# Mutating a minibinder against a BrnT family toxin

Target, a BrnT family toxin: MRIEYDPSKRQKTLDARGLDFESIVMMFDRFHLIRTDERKDYGEVRYIMLGLLDERPVICVWTPRGDAIRVISMRIADDDEREIYWRELDRSR

Starting minibinder, 66 residues: QEYEEAEIEVEIDGEIKKVPAKRLKNSDLPLFLADLDGKWVPVFIPKNKKSIPRKNKKGEWYVVQQ

A model of the two together, with the target as the first chain:
Amino acid sequence: MRIEYDPSKRQKTLDARGLDFESIVMMFDRFHLIRTDERKDYGEVRYIMLGLLDERPVICVWTPRGDAIRVISMRIADDDEREIYWRELDRSR
Amino acid sequence: QEYEEAEIEVEIDGEIKKVPAKRLKNSDLPLFLADLDGKWVPVFIPKNKKSIPRKNKKGEWYVVQQ
């Protein structure tokens, strides 16, 4: 699986939040929740993933591009999102 | 983007069921859109996992992996 992104946005997110877009590959191998991003018409289908990096819940927005995943944004989940993550993981067991 | 027909297994009420799906043509990504109640619900299927469709409090479908 190949990862694509805007290099400037990747670097800004890494500097500001300590999150690397390349790490999305690890999120797909852990428990995760995915929904379609319907907040606006982006001209493409975008997905919102609530997953796990370094044992912390993370929100990642991405879109498929052929055999690649293009990462749009990545941030630490807020308190409500973290609660959802752990609750749904517990229910999945 | 062009889609092709597919089928995936999901767990509903403790039973494995086959549901209609679609996937991107010419893509090896294990990404599917499953037809759940007439809505296309995204599912990314890592190997050796099962998919469980669920609804949130707002009635929106999502899928969890086990």

The binder's last strand lies beside the target strand around H32, L33 and I34. Binder leucines rest on target Y47, W62, P64 and I69, a binder loop meets the target's G66–D67 turn, and binder R54 reaches the target helix bearing E88 and R91.

All structures and outcomes here are computed predictions, with no experimental confirmation. Each design mutates the incumbent, the best binder so far, and is compared with it. Residues belong to the binder unless marked as the target's.

## Design 1: S27N + D28K + R54D

Relative to the starting incumbent, S27N + D28K + R54D is likely to be highly detrimental to binding. Originally, S27 and D28 hydrogen-bond to the target turn, and R54 forms a salt bridge with target E88. The mutant cannot be placed reliably. An aspartate facing target E88 might be repelled, but any of the mutations could be responsible.

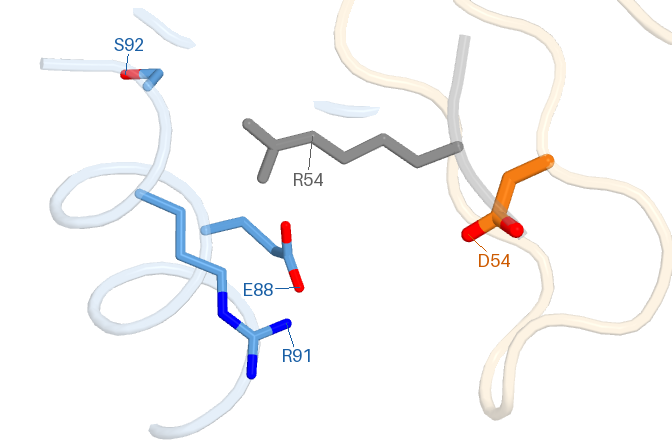
R54D near target E88, R91 and S92, with the old side chain gray, the new one orange and target residues blue. Only one of the repeated predictions is pictured each time, with dashes for its possible hydrogen bonds; the text counts only contacts that most of the models share.

## Design 2: V63S

Predicted affinity after V63S is improved, making this the incumbent. Valine only grazes target H32, L33 and I34, whereas serine forms a backbone-to-backbone hydrogen bond with target I34, which F44 now also touches. Since the bond uses main-chain atoms, the polar side chain probably helps indirectly, by letting the strands settle together.

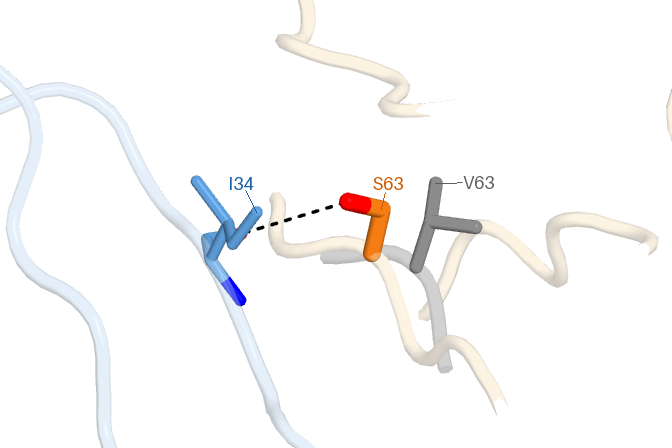
V63S beside target I34.

## Design 3: L24I + E60Q

The model estimates that L24I + E60Q sharply diminishes binding, so the incumbent stays. Isoleucine rests on target P64 as leucine does, and position 60 gives up only a faint contact with target R35. These small differences do not explain so large a decline.

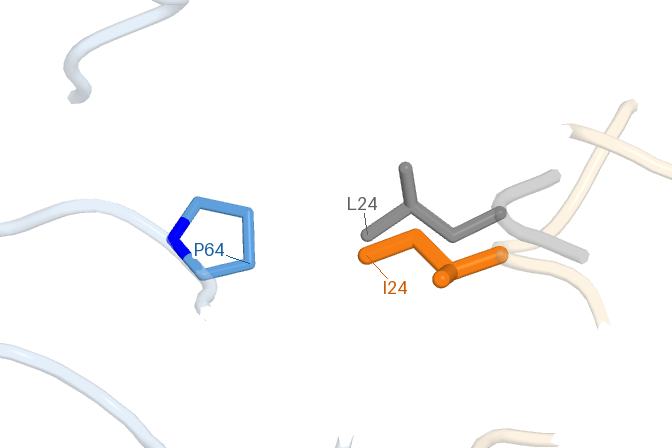
L24I beside target P64.

## Design 4: D28S + Q65T

Introduce D28S + Q65T and you get a predicted improvement in binding, so both are kept. Serine retains the backbone hydrogen bond to target D67 and adds hydrogen bonding in place of a nearby like charge. Threonine, a good strand former, preserves glutamine's backbone pairing and packing with target H32. Elsewhere, F44 gains contact with target M1 and H32, and K49 bonds to the backbone of target D29. Relief of repulsion is plausible, though neither mutation is tested alone.

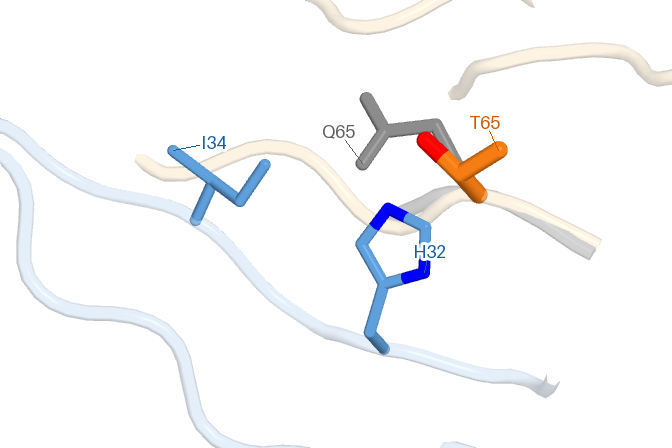
Q65T with target H32 and I34.

## Design 5: L24I + K47P + Y62F

Incorporating L24I + K47P + Y62F is expected to boost affinity, and all three join the incumbent. Phenylalanine lacks tyrosine's hydrogen bond to target E88 but still lies against target L33 and E88, while R54 gains a bond to that glutamate's backbone. Position 24 stays on target P64, and position 47 has no lasting contact before or after. L24I also appears in design 3, so a combination's result says little about each member.

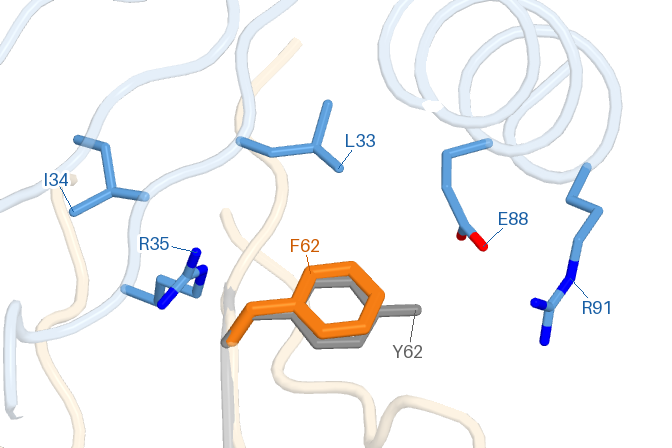
Y62F among target L33, I34, R35, E88 and R91.

## Design 6: N26R + L31M + F62H

Given N26R + L31M + F62H, the model expects greatly diminished binding, and the incumbent stands. Methionine keeps target W62 and P64 but loses target Y47, as does binder L33. Histidine trades packing on target L33 and E88 for a backbone bond with target I34, and position 26 loses a light touch on target D67. Thinner hydrophobic packing may outweigh the new bonding.

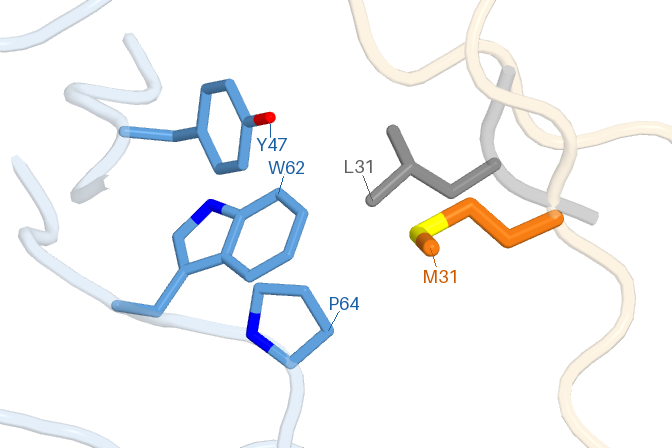
L31M with target Y47, W62 and P64.

## Design 7: S27D + F44Y

S27D + F44Y is likely to be very harmful to binding and is discarded. Aspartate touches target P64 instead of bonding to the backbone of target G66, and neighbouring S28 loses its hydrogen bonds to target D67. Tyrosine keeps target F28 but exchanges target M1 and I34 for target H32. Either an acid near the acidic turn or a hydroxyl in a nonpolar patch could be costly.

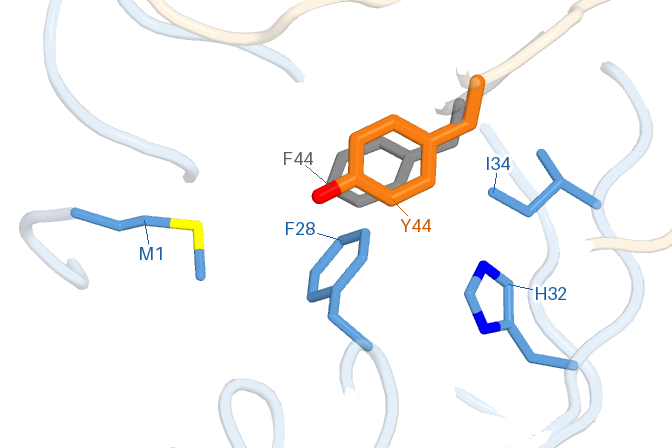
F44Y with target M1, F28, H32 and I34.

## Design 8: Q1N + L29Y + T65W

Modelled affinity after Q1N + L29Y + T65W is greatly reduced, leaving the incumbent in place. Beforehand, Q1 bonds to the backbone of target P64, L29 nestles against target P64, D67 and I69, and T65 pairs with target H32. The larger aromatic rings may not fit, but there is no trustworthy mutant structure to confirm this.

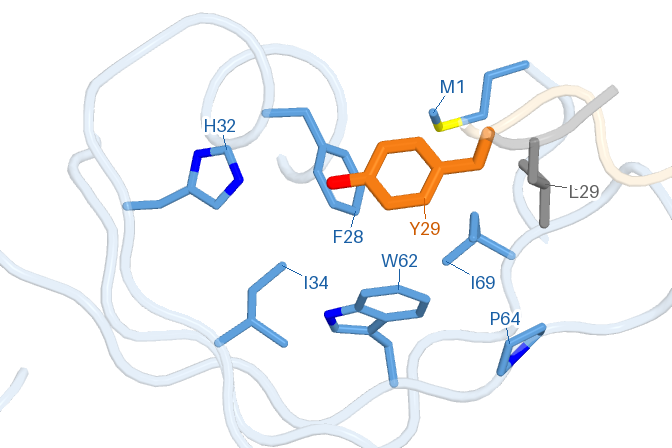
L29Y amid target M1, F28, H32, I34, W62, P64 and I69.

## Design 9: L33M

The model estimates that L33M diminishes binding, so leucine stays. Both side chains lie against target Y47, leaving the decline unexplained by contacts. Methionine's greater flexibility may make it costlier to hold in place.

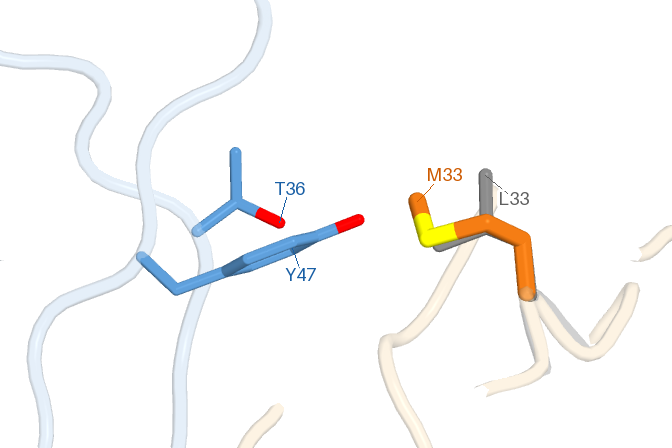
L33M near target T36 and Y47.

## Design 10: R54M + S63E + Q66D

Introduce R54M + S63E + Q66D and predicted binding falls steeply, so none is kept. Arginine engages target E88, R91 and S92, whereas methionine merely brushes target E88 and cannot form a salt bridge. Aspartate loses glutamine's hold on target F31 and S92. E63 preserves the backbone bond to target I34, which points suspicion toward the other two mutations.

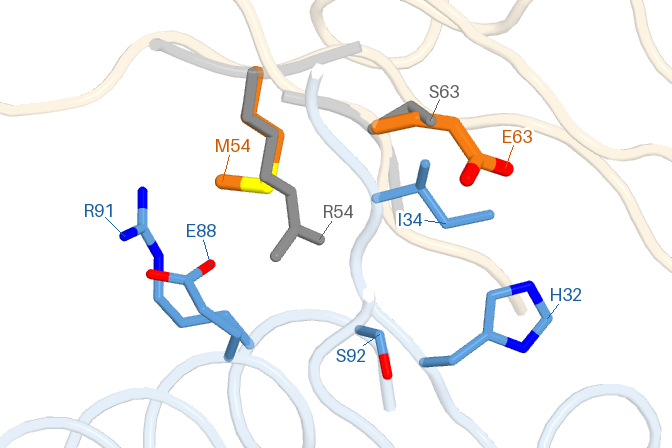
R54M + S63E with target H32, I34, E88, R91 and S92.

## Design 11: I24V + L31F + F44L

Incorporating I24V + L31F + F44L is expected to reduce affinity severely, and the incumbent remains. Position 24 moves from target P64 to target G66. F31 keeps target W62 and gains target F28 but leaves target Y47 and P64. L44 touches target H32 in place of target M1, F28 and I34. All three remain hydrophobic, suggesting that shape matters too.

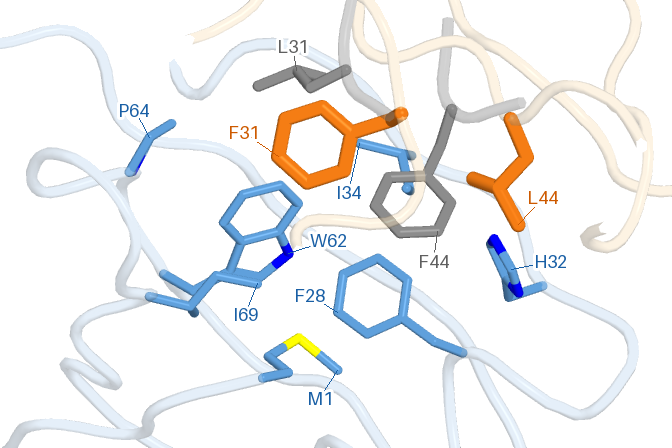
L31F + F44L among target M1, F28, H32, I34, W62, P64 and I69.

## Design 12: P42E + R54Y

Given P42E + R54Y, the model expects much weaker binding, and the pair is dropped. Proline sits against target I34, R35 and Y47, where a charge might be awkward to bury, and tyrosine cannot replace arginine's salt bridge. Both explanations are tentative because the mutant has no dependable placement.

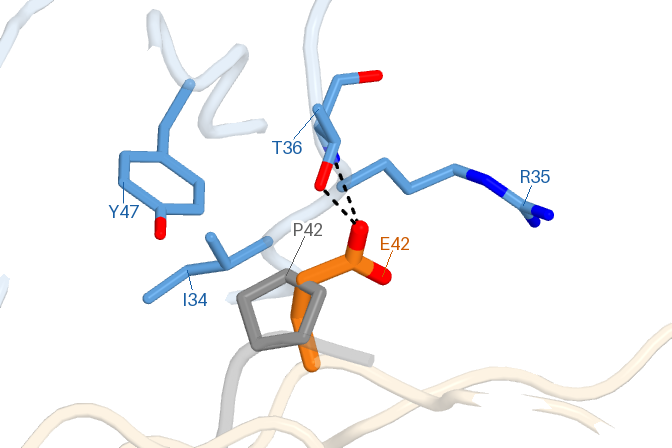
P42E with target I34, R35, T36 and Y47.

## Design 13: L29I + R54Y + S63L

L29I + R54Y + S63L is likely to be strongly detrimental to binding and is not retained. Isoleucine keeps leucine's contacts and adds target A68, but Y54 holds only target R91. L63 leans on target H32 and loses the backbone bond to target I34, while T65 loses its own to target H32. A new salt bridge from E60 to target R35 apparently cannot compensate.

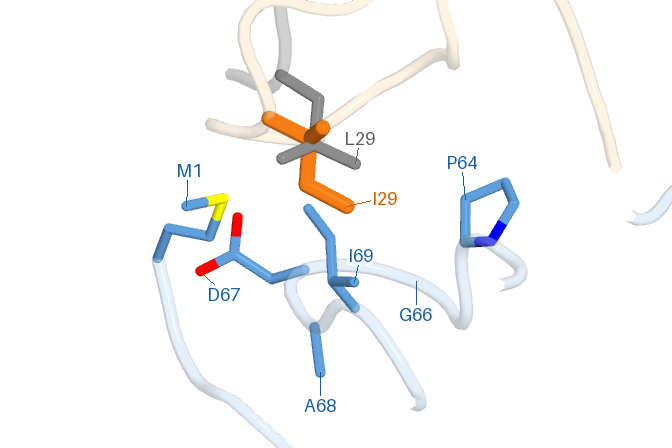
L29I near target M1, P64, G66, D67, A68 and I69.

## Design 14: K49G

Computed affinity after K49G is reduced, so lysine stays. Glycine loses the hydrogen bond to the backbone of target D29, and F44 leaves target I34, although S27 gains a bond to target D67. Lysine's reach probably supplies a useful tether, and glycine may also loosen the loop.

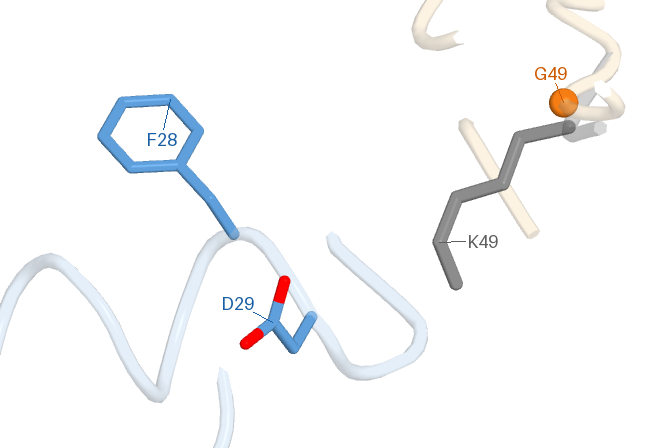
K49G near target F28 and D29.

## Design 15: P53L + E60S

The model estimates that P53L + E60S boosts binding, and this becomes the incumbent. Neither position touches the target consistently before or after. Elsewhere, L31 loses target Y47 and F44 loses target I34, so the contacts do not explain the gain. Replacing a strand proline might help the binder's own fold.

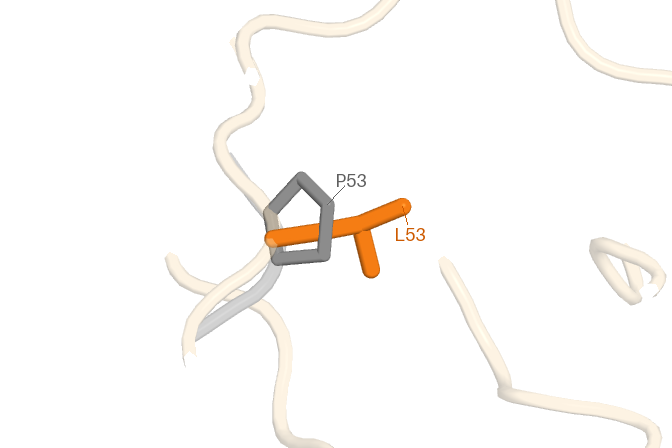
P53L, with no target residue close enough to draw.

## Design 16: D35L + W40Y + I45K

Introduce D35L + W40Y + I45K and predicted binding improves, so all three carry forward. Positions 35 and 45 make no persistent target contact, and either ring at position 40 only skims target T36. K49 gains packing against target D29, but the cause of the improvement is unclear and may be indirect.

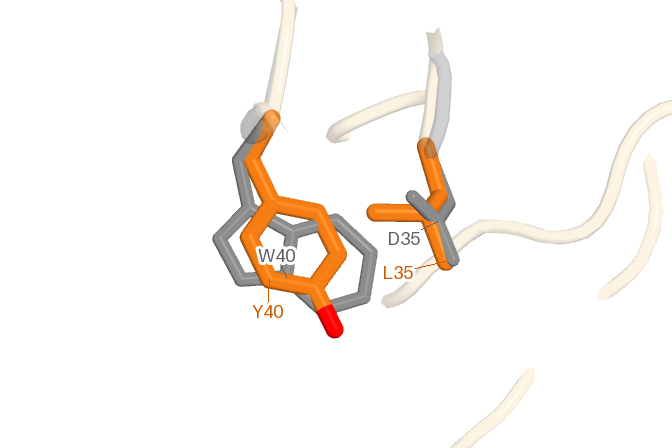
W40Y + D35L, with no target residue near enough to show.

## Design 17: L29S + F44P + T65Q

Incorporating L29S + F44P + T65Q is predicted to cut affinity sharply, and the incumbent holds. The binder shifts on the target. Serine keeps target D67 but loses target I69, and proline leaves target M1 and F28 for target H32. Q65 no longer pairs with target H32. Glutamine supports that pairing before design 4, so its loss here may follow from the shift.

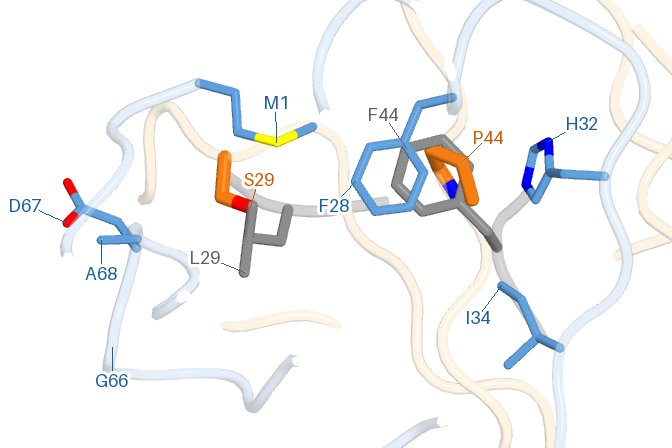
L29S + F44P with target M1, F28, H32, I34, G66, D67 and A68.

## Design 18: R54Q

Given R54Q, the model expects diminished binding, so arginine is retained. Glutamine only grazes target E88, giving up the salt bridge, the hydrogen bonds to target E88 and S92, and the packing on target R91. F62 also loses target E88. This single mutation suggests that arginine's interactions outweigh any repulsion from target R91.

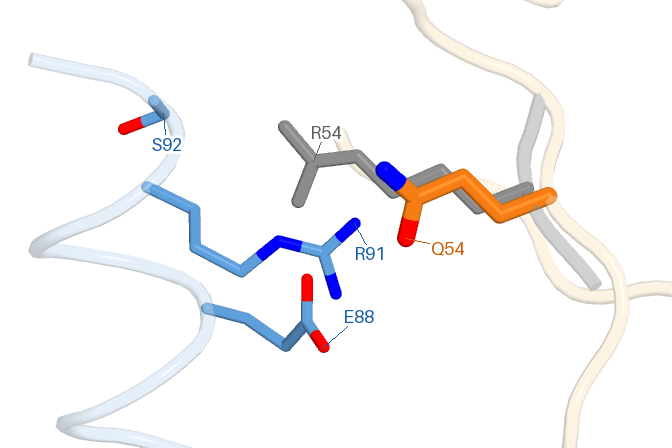
R54Q beside target E88, R91 and S92.

## Design 19: R54N

R54N is likely to be highly detrimental to binding, and the incumbent is unchanged. Asparagine keeps none of arginine's contacts with the target helix. The binder shifts, separating L31 from target W62 and P42 from target R35, while K39 gains a salt bridge to target E38. Asparagine is shorter than glutamine, so its larger penalty suggests that reach matters alongside charge.

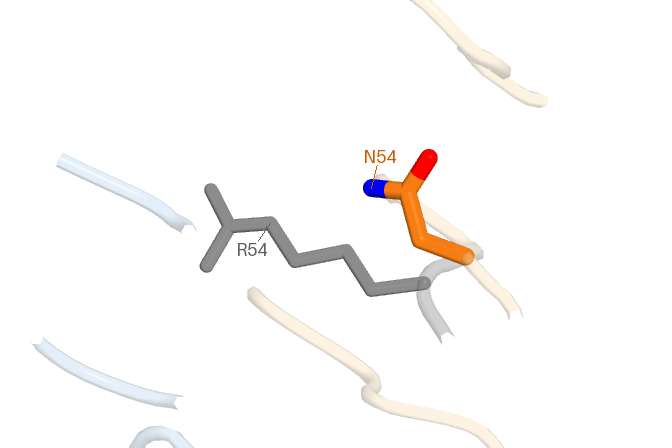
R54N, with the old binder laid onto the new pose and no target residue close enough to draw.

## The resulting binder

Design 16 is the best overall, with a confidently modelled interface and far better predicted binding than the start. It carries L24I + D28S + D35L + W40Y + I45K + K47P + P53L + E60S + Y62F + V63S + Q65T.

Final sequence: QEYEEAEIEVEIDGEIKKVPAKRIKNSSLPLFLALLDGKYVPVFKPPNKKSILRKNKKGSWFSVTQ

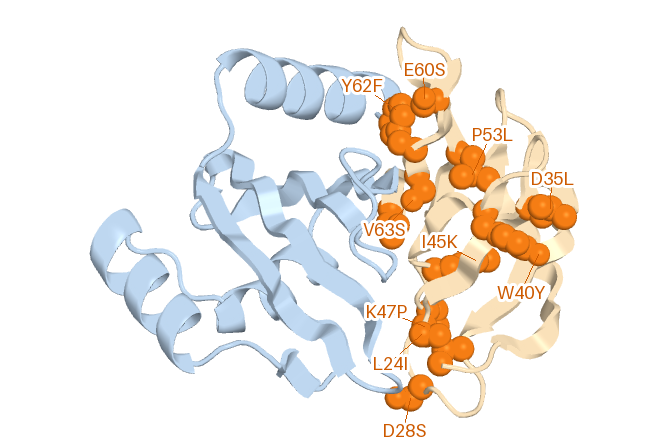
The whole final complex, with the target pale blue, the binder pale orange and side chains that differ from the start as orange spheres.

## What this target wants from a binder

The predictions favor backbone pairing with target H32 and I34, provided by the small polar residues T65 and S63, with Q66 reaching target F31 and S92. At the target's G66–D67 turn, they favor small, neutral hydrogen-bonding residues such as S27 and S28. Long, positive side chains suit position 54, facing target E88, and position 49, reaching target D29. Single mutations support S63, R54, K49 and L33, while the other preferences are inferred from combinations.

The favored nonpolar surface places I24 and L31 on target P64, L31 also on target W62, L29 on target I69, L33 and P42 on target Y47, F44 on target M1 and F28, and F62 on target L33.

The predictions argue against shortening or neutralizing R54, removing the K49 side chain, placing acids beside target D67, or disrupting the strand pairing. Even conservative swaps at positions 31, 33 and 44 deserve caution, whereas positions with little target contact are worth exploring.